# Designing a minibinder against the transcriptional regulator MraZ

MraZ target sequence: MIMFLSSFFGIIDSKNRIAIPSSYRATIKETKEKVYLFKSLKYPCLEIHLASKINSLVKSFDEKDFFSKKNDHFKTAILSDLEEINIDNDGRFTLRETHQLFSKIKKEILFIGKGNHFEIWQQDLGEKHKLESRKKFK

Starting binder sequence: DDEDEIAYLARKPFKEFFRELLERLDGAGEDAVELAEAAHEILAQFYYPDDPEGAEEQRRAFEEVVEDYRQQ

Co-folded model of the target and the binder:
């Protein structure tokens, strides 16, 4: 079972690199899957998902004839924002400027586990999201 | 700083995404809305499986985006 739990503090360094928490790296390594990063449609944060989840999403689009080969521009508009991230030997990846602008990450980061994926937040926004979530949940 | 954070959390990335999608598809005429609606069905299932209340809220937000697009 794939589990991204808890939350972790992090920082983006002067070379725009982010160190993924060691427990999350261990989970990713155990799956032997590639991981993808994208701008969340749900929250003003970034999401990291395993390739199998992303492949499922792509398959859903392919199963609709409407999105088939004749709508290639549509597939480009949707899929071009997915980024396969490369985690280096130090457990870091480089965060692109477009993702930094979207998330408002400048230095401090909060990682939030969501079970089958995790999110990368600007620290203060992530903390407020956690508080807001607790209010809505009984 | 707190006001900036609260304002940013109130942003609706879902609406922003579909506004941009419709702009990218503009020129397809009626097909732009049909493509966006089909995409919305798939993405809502991806983000809101087993959450009918959340899915309904996002559907209403999507409908606002389509209405704004049609008024252009």
């Amino acid at each position: 079972m794939i589990m991204f739990l808890s939350s972790f503090f992090g920082i983006i360094d002067s070379k725009n690199r982010i160190a993924i928490p060691s427990s999350y790296r261990a989970t990713i390594k155990e799956t032997k899957e590639k991981v993808y990063l994208f701008k969340s449609l749900k929250y003003p944060c970034l999401e990291i998902h395993l390739a199998s989840k992303i492949n499922s999403l792509v398959k859903s689009f392919d199963e609709k004839d409407f999105f088939s080969k004749k709508n290639d521009h549509f597939k480009t508009a949707i899929l071009s924002d997915l980024e396969e991230i490369n985690i280096d030997n130090d457990g870091r990846f480089t965060l692109r400027e477009t993702h930094q602008l979207f998330s408002k990450i400048k230095k401090e980061i909060l990682f939030i586990g969501k079970g089958n994926h995790f999110e990368i937040w600007q620290q203060d926004l992530g903390e407020k999201h956690k508080l807001e979530s607790r209010k809505k949940f009984k | 700083d707190d006001e900036d954070e609260i304002a940013y959390l109130a942003r609706k990335p879902f609406k922003e995404f579909f506004r941009e999608l419709l702009e990218r598809l503009d020129g397809a005429g009626e097909d732009a809305v049909e493509l966006a609606e089909a995409a919305h069905e798939i993405l809502a299932q991806f983000y809101y499986p087993d959450d009918p209340e959340g899915a309904e809220e996002q559907r209403r937000a999507f409908e606002e985006v389509v209405e704004d697009y049609r008024q252009q």

All structures and binding outcomes here were predicted computationally, and none was measured.

## 1. p.Ala7Glu

Binding after p.Ala7Glu was predicted to be weaker, so the starting design remained the reference. Neither residue at this position in the binder's first helix made steady contact with MraZ. The pose shifted, however: binder Tyr8 left target Pro44, and binder Glu3 approached target Glu132. Repulsion between these glutamates may have contributed, but no direct contact explained the loss.

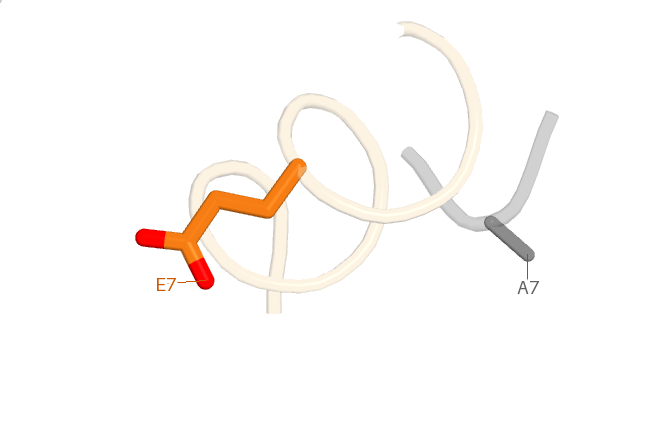
Binder p.Ala7Glu, with the old binder laid onto the new pose, the old side chain gray and the new orange; target residues, blue elsewhere, are too distant to appear. Dashes in these pictures mark polar contacts in a single prediction; a bond that most other predictions lack is treated as absent in the text.

## 2. p.Tyr8Met, p.Phe14Tyr, p.Phe46Ile

After these substitutions, the binder was predicted to bind more loosely, and it could not be placed reliably. In the reference, binder Tyr8 hydrogen-bonded to the backbone of target Phe102, which methionine's side chain cannot do. Binder Phe14 touched target Leu41, while Phe46, on the second helix, met target Phe38, His49, Lys53 and Leu57. Any of these changes could have been responsible.

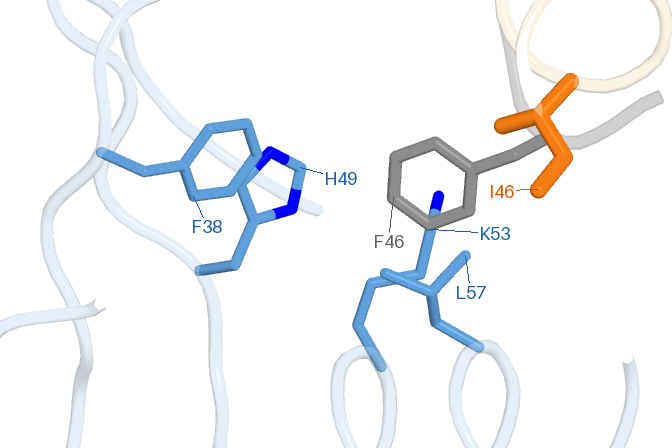
Binder p.Phe46Ile beside target Phe38, His49, Lys53 and Leu57.

## 3. p.Phe17Arg

Binding was modelled for p.Phe17Arg, which hurt it. Phe17, on the binder's first helix, had rested against target Leu41 and Ile78. The mutant had no dependable pose, plausibly because a charge is costly to bury against such hydrophobic side chains.

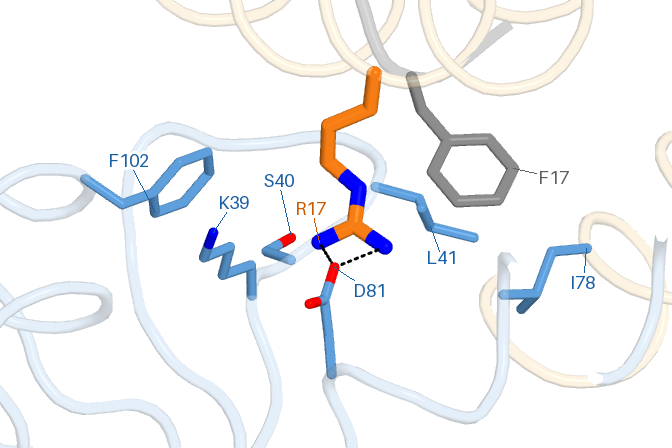
Binder p.Phe17Arg near target Leu41, Ile78, Asp81 and Phe102.

## 4. p.Leu25Gly, p.Leu43Asp, p.Tyr47Leu

Predicted binding after these substitutions was far weaker, with no trustworthy pose. Binder Leu25 had touched target Phe74, binder Leu43 had met target Leu41, Leu57 and Phe61, and binder Tyr47 had hydrogen-bonded to the Leu41 backbone. Glycine removes packing, aspartate brings charge to an oily patch, and leucine lacks tyrosine's hydroxyl, so each was a plausible cause.

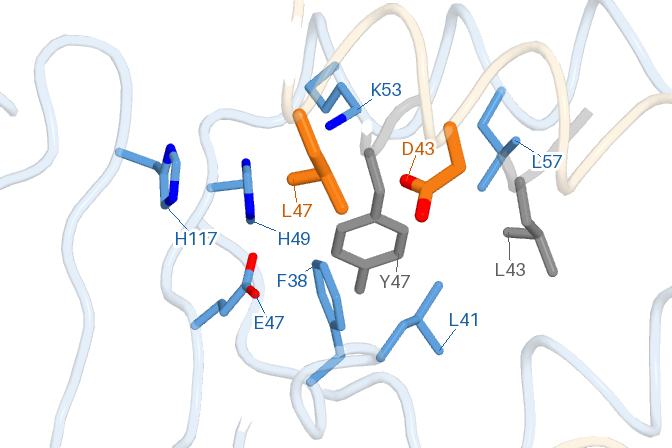
Binder p.Tyr47Leu and p.Leu43Asp near target Phe38, Leu41, Glu47 and Leu57.

## 5. p.Pro13Val, p.Ala38Ile, p.His40Phe

After these substitutions, the binder was predicted to bind tighter, and the mutant became the reference. Binder Pro13 had touched target Leu41, Tyr43 and Phe102; valine met Pro44 and Phe102. On the second helix, Ile38 reached target Lys64 where alanine had met Phe67, and position 40 still had no lasting contact. Replacing proline may have steadied the first helix, though no substitution was tested alone.

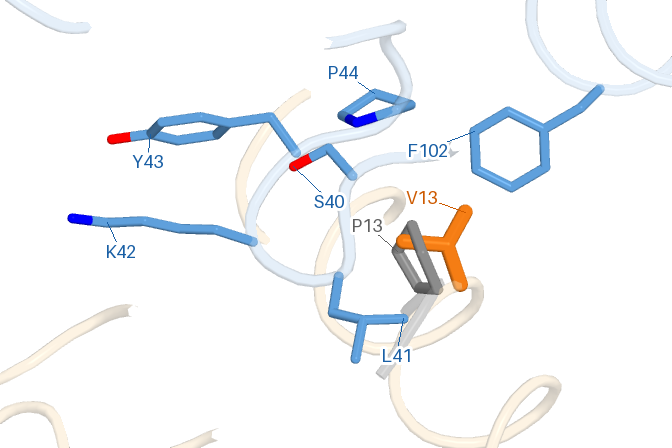
Binder p.Pro13Val beside target Leu41, Tyr43, Pro44 and Phe102.

## 6. p.Ala7Leu, p.Leu25Ile, p.Phe46Tyr

Binding was computed for this combination, which hurt it greatly and left the pose uncertain. Binder Ala7 had only grazed target Glu132, whereas Leu25 had contacted target Phe74, and Phe46 had met target Phe38, Lys53 and Leu57. Altered branching at position 25 or a buried hydroxyl at 46 may have spoiled the fit.

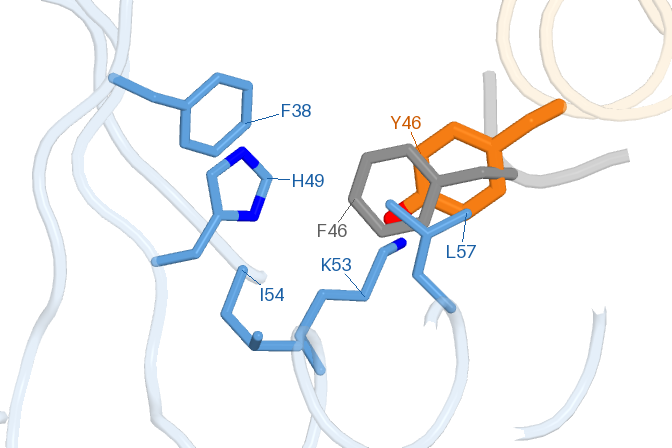
Binder p.Phe46Tyr beside target Phe38, His49, Lys53 and Leu57.

## 7. p.Ile38Phe, p.Tyr47Asp, p.Tyr48Val

Binding after these substitutions was predicted to be weaker. Binder Phe38 added target Phe61 and Phe74 to its contacts, while Val48 exchanged packing against target Lys42 for a backbone hydrogen bond. Binder Asp47 hydrogen-bonded to target Ser40 and Leu41 but lay near target Glu47. That repulsion, with the loss of the tyrosine rings, may have outweighed the gains.

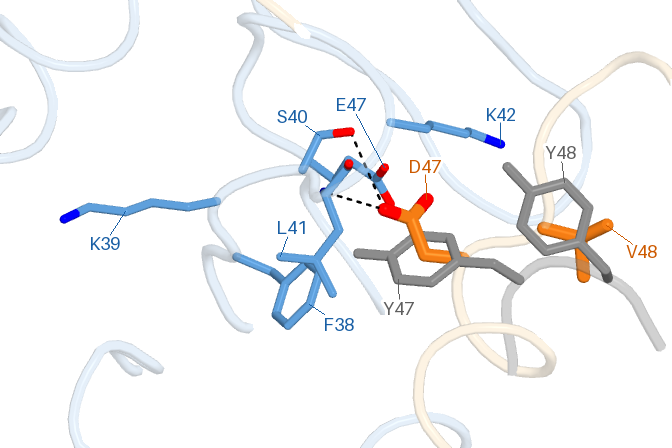
Binder p.Tyr47Asp and p.Tyr48Val near target Ser40, Leu41, Lys42 and Glu47.

## 8. p.Glu5Lys, p.Leu35Ile, p.Tyr48Lys

After these substitutions, the binder was expected to bind far more loosely, and its placement was unresolved. Binder Glu5 had formed a salt bridge with target Lys128, and Tyr48, in a loop, had leaned on target Lys42. Lysines at those positions probably brought repulsion. Reshaping binder Leu35 could also have disturbed its contact with target Phe74.

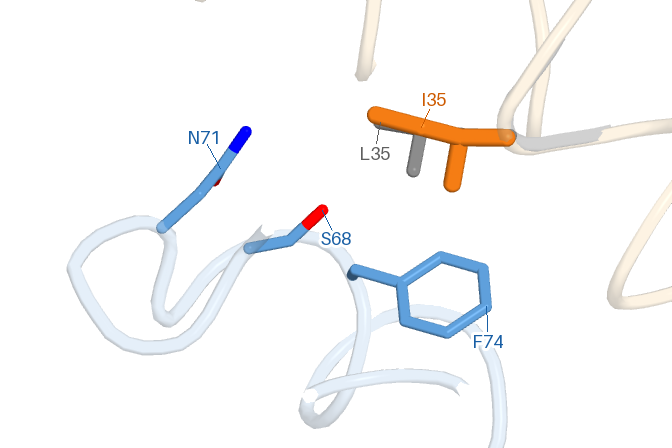
Binder p.Leu35Ile, laid onto the reference pose, near target Ser68, Asn71 and Phe74.

## 9. p.Ile42Leu, p.Phe46Gln, p.Tyr47Ala

Binding was modelled for these second-helix substitutions, which hurt it severely. Binder Ile42 had fitted against target Ser60, Phe61 and Lys64, and the rings at 46 and 47 had covered target Phe38, Leu41 and Leu57. No convincing pose emerged, perhaps because glutamine and alanine offered too little hydrophobic surface.

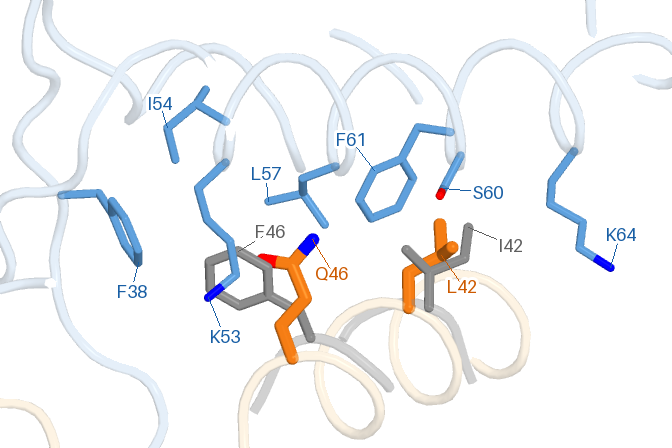
Binder p.Ile42Leu and p.Phe46Gln, laid onto the reference pose, near target Phe38, Leu57, Phe61 and Lys64.

## 10. p.Tyr47Val

Predicted binding after p.Tyr47Val was weaker. Valine still touched target Leu41 and Lys42, but lost the hydrogen bond to the Leu41 backbone and the contact with target Glu47. This lone substitution suggested that the position needed more reach than a short aliphatic side chain provides.

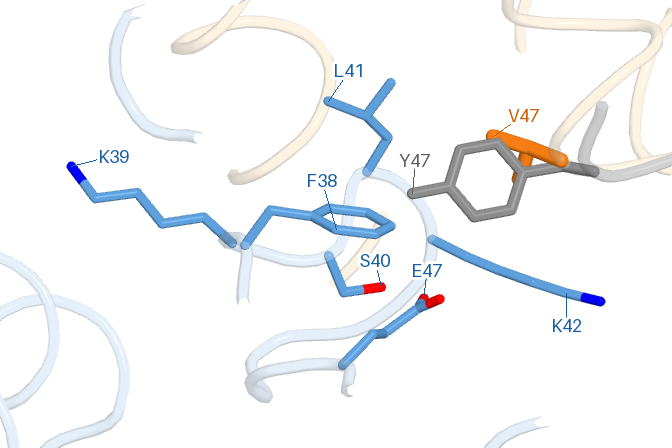
Binder p.Tyr47Val beside target Leu41, Lys42 and Glu47.

## 11. p.Glu30Arg

After p.Glu30Arg, the binder was predicted to bind about as before, and the reference was kept. Neither residue at this second-helix position engaged the target steadily, which probably explains why reversing the charge mattered little.

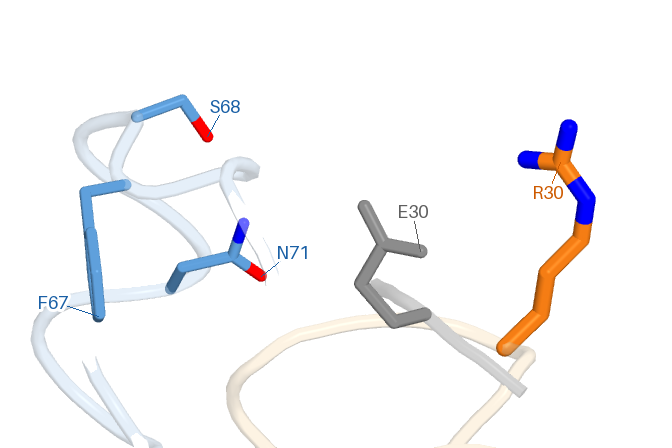
Binder p.Glu30Arg with target Phe67, Ser68 and Asn71.

## 12. p.Asp4Thr

Binding was computed for p.Asp4Thr, which helped it, and the substitution was carried forward. Asp4, in the binder's opening loop, had only brushed target Glu132; threonine lay against it and formed a hydrogen bond. A neutral hydroxyl presumably suited this acidic neighbour better than another carboxylate. Binder Tyr47 also gained a hydrogen bond to target Glu47.

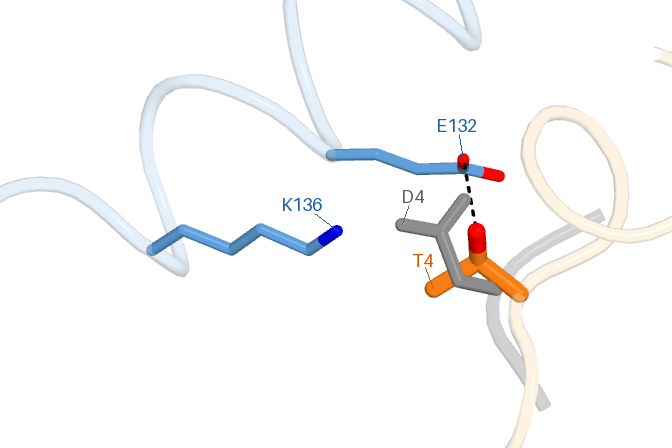
Binder p.Asp4Thr beside target Glu132 and Lys136.

## 13. p.Leu21Val, p.Ala28Phe, p.Phe46Val

Binding after these substitutions was predicted to be far weaker. Binder residue 21 switched from target Ala77 to Ile78, and Phe28 newly reached target Lys70 and His73. Binder Val46 lost target Phe38 and His49 and merely skimmed Lys53 and Leu57, while binder Tyr47 lost its hydrogen bonds to target Leu41 and Glu47. Leaving the ring's former site empty may have been the main cost.

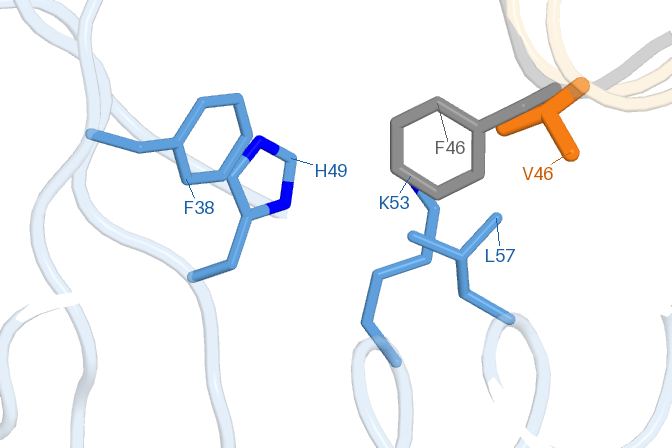
Binder p.Phe46Val with target Phe38, His49, Lys53 and Leu57.

## 14. p.Ala44Ser, p.Phe46Val, p.Tyr47Phe

After these substitutions, the binder was expected to bind tighter, giving a new reference. Binder Phe47 left tyrosine's partners for target Phe38, His49, Lys53, Ile54 and Leu57, largely the site that binder Phe46 had filled. Binder Val46 touched target Lys53 and Leu57, with a backbone hydrogen bond to Lys53, while Ser44 made no stable contact. Binder Tyr48 took over the hydrogen bond to the target Leu41 backbone.

Mutant 13 had also carried Val46. The contrast suggested that valine was acceptable when a neighbouring ring refilled the site, although the mutants differed elsewhere too.

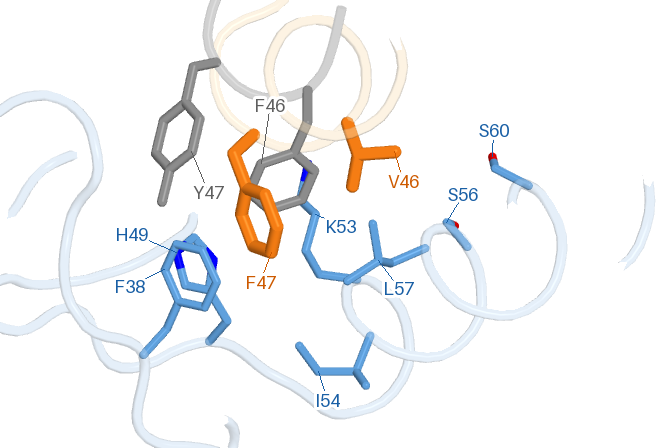
Binder p.Tyr47Phe and p.Phe46Val beside target Phe38, His49, Lys53, Ile54 and Leu57.

## 15. p.Ala10Gly, p.Ala28Phe, p.Asp31Glu

Binding was modelled for this set, which helped it, and all three substitutions were retained. Binder Gly10, like alanine, only grazed the target loop around Tyr43. Binder Phe28 lay against target Lys70 and His73, where alanine had scarcely reached Lys70. Binder Glu31, longer than aspartate, gained a salt bridge to that lysine. These additions probably extended the interface, although Phe28 had not been enough to rescue mutant 13.

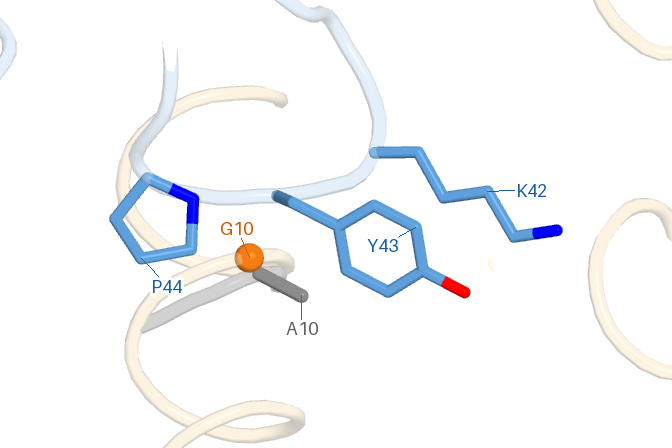
Binder p.Ala10Gly beside target Lys42, Tyr43 and Pro44.

## 16. p.Glu31Gly, p.Leu43Lys, p.Gln58Asp

Predicted binding after these substitutions was far weaker. Binder Gly31 lost the salt bridge to target Lys70, and Lys43 kept target Leu41 but lost Leu57. On the third helix, Asp58 traded a hydrogen bond to the target Leu41 backbone for a salt bridge with Lys42. As in mutant 4, charge at binder position 43 was a plausible but unisolated cause.

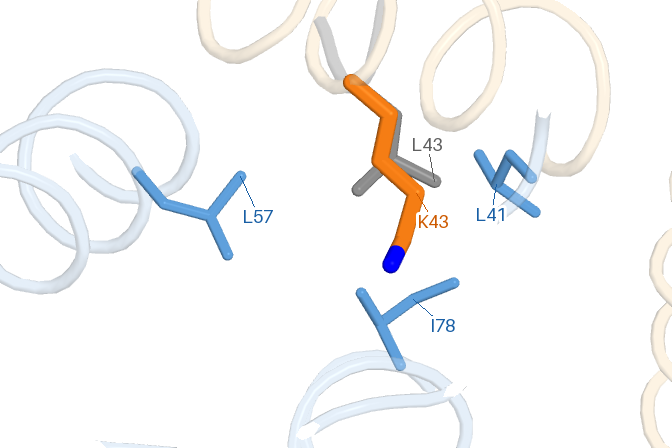
Binder p.Leu43Lys near target Leu41, Leu57 and Ile78.

## What MraZ wants from a binder

Mutant 15 was the best design overall, with a confidently modelled interface and far better predicted binding than the start. It combined the substitutions of mutants 5, 12, 14 and 15.

Final binder sequence: DDETEIAYLGRKVFKEFFRELLERLDGFGEEAVELAEIAFEILSQVFYPDDPEGAEEQRRAFEEVVEDYRQQ

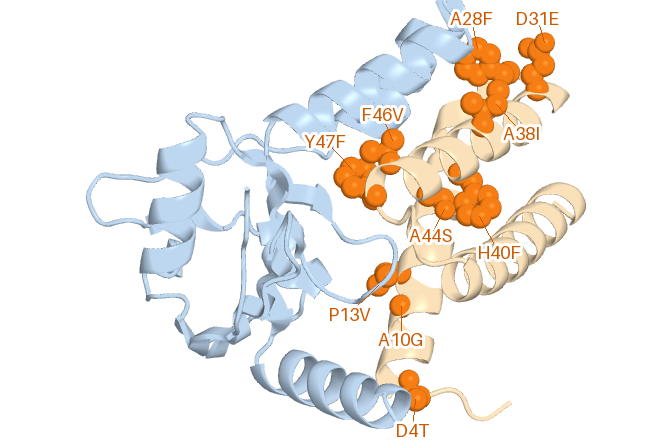
The final complex, with MraZ pale blue, the binder pale orange and side chains that differ from the start as orange spheres.

The predictions favored a hydrophobic centre, with binder Phe17 and Leu43 against target Leu41, binder Leu25 and Leu35 against target Phe74, and binder Ile42 against target Phe61. They also favored a phenylalanine, from binder position 46 or 47, beside target Phe38, His49 and Leu57. The best arrangement paired Val46 with Phe47, leaving Tyr48 to hydrogen-bond to the target loop.

At the edges, they favored neutral, polar Thr4 by target Glu132, and acidic residues at binder positions 5 and 31 facing target Lys128 and Lys70. Binder Ile6 nestled near target Trp121 and Leu125. Hydrophobic Val13, Phe28 and Ile38 also made contacts, though each arrived with other substitutions.

The predictions argued against charge at binder position 17 and probably 43, like charges facing across the interface, small side chains at 47, and removing the ring at 46 without another to take its place.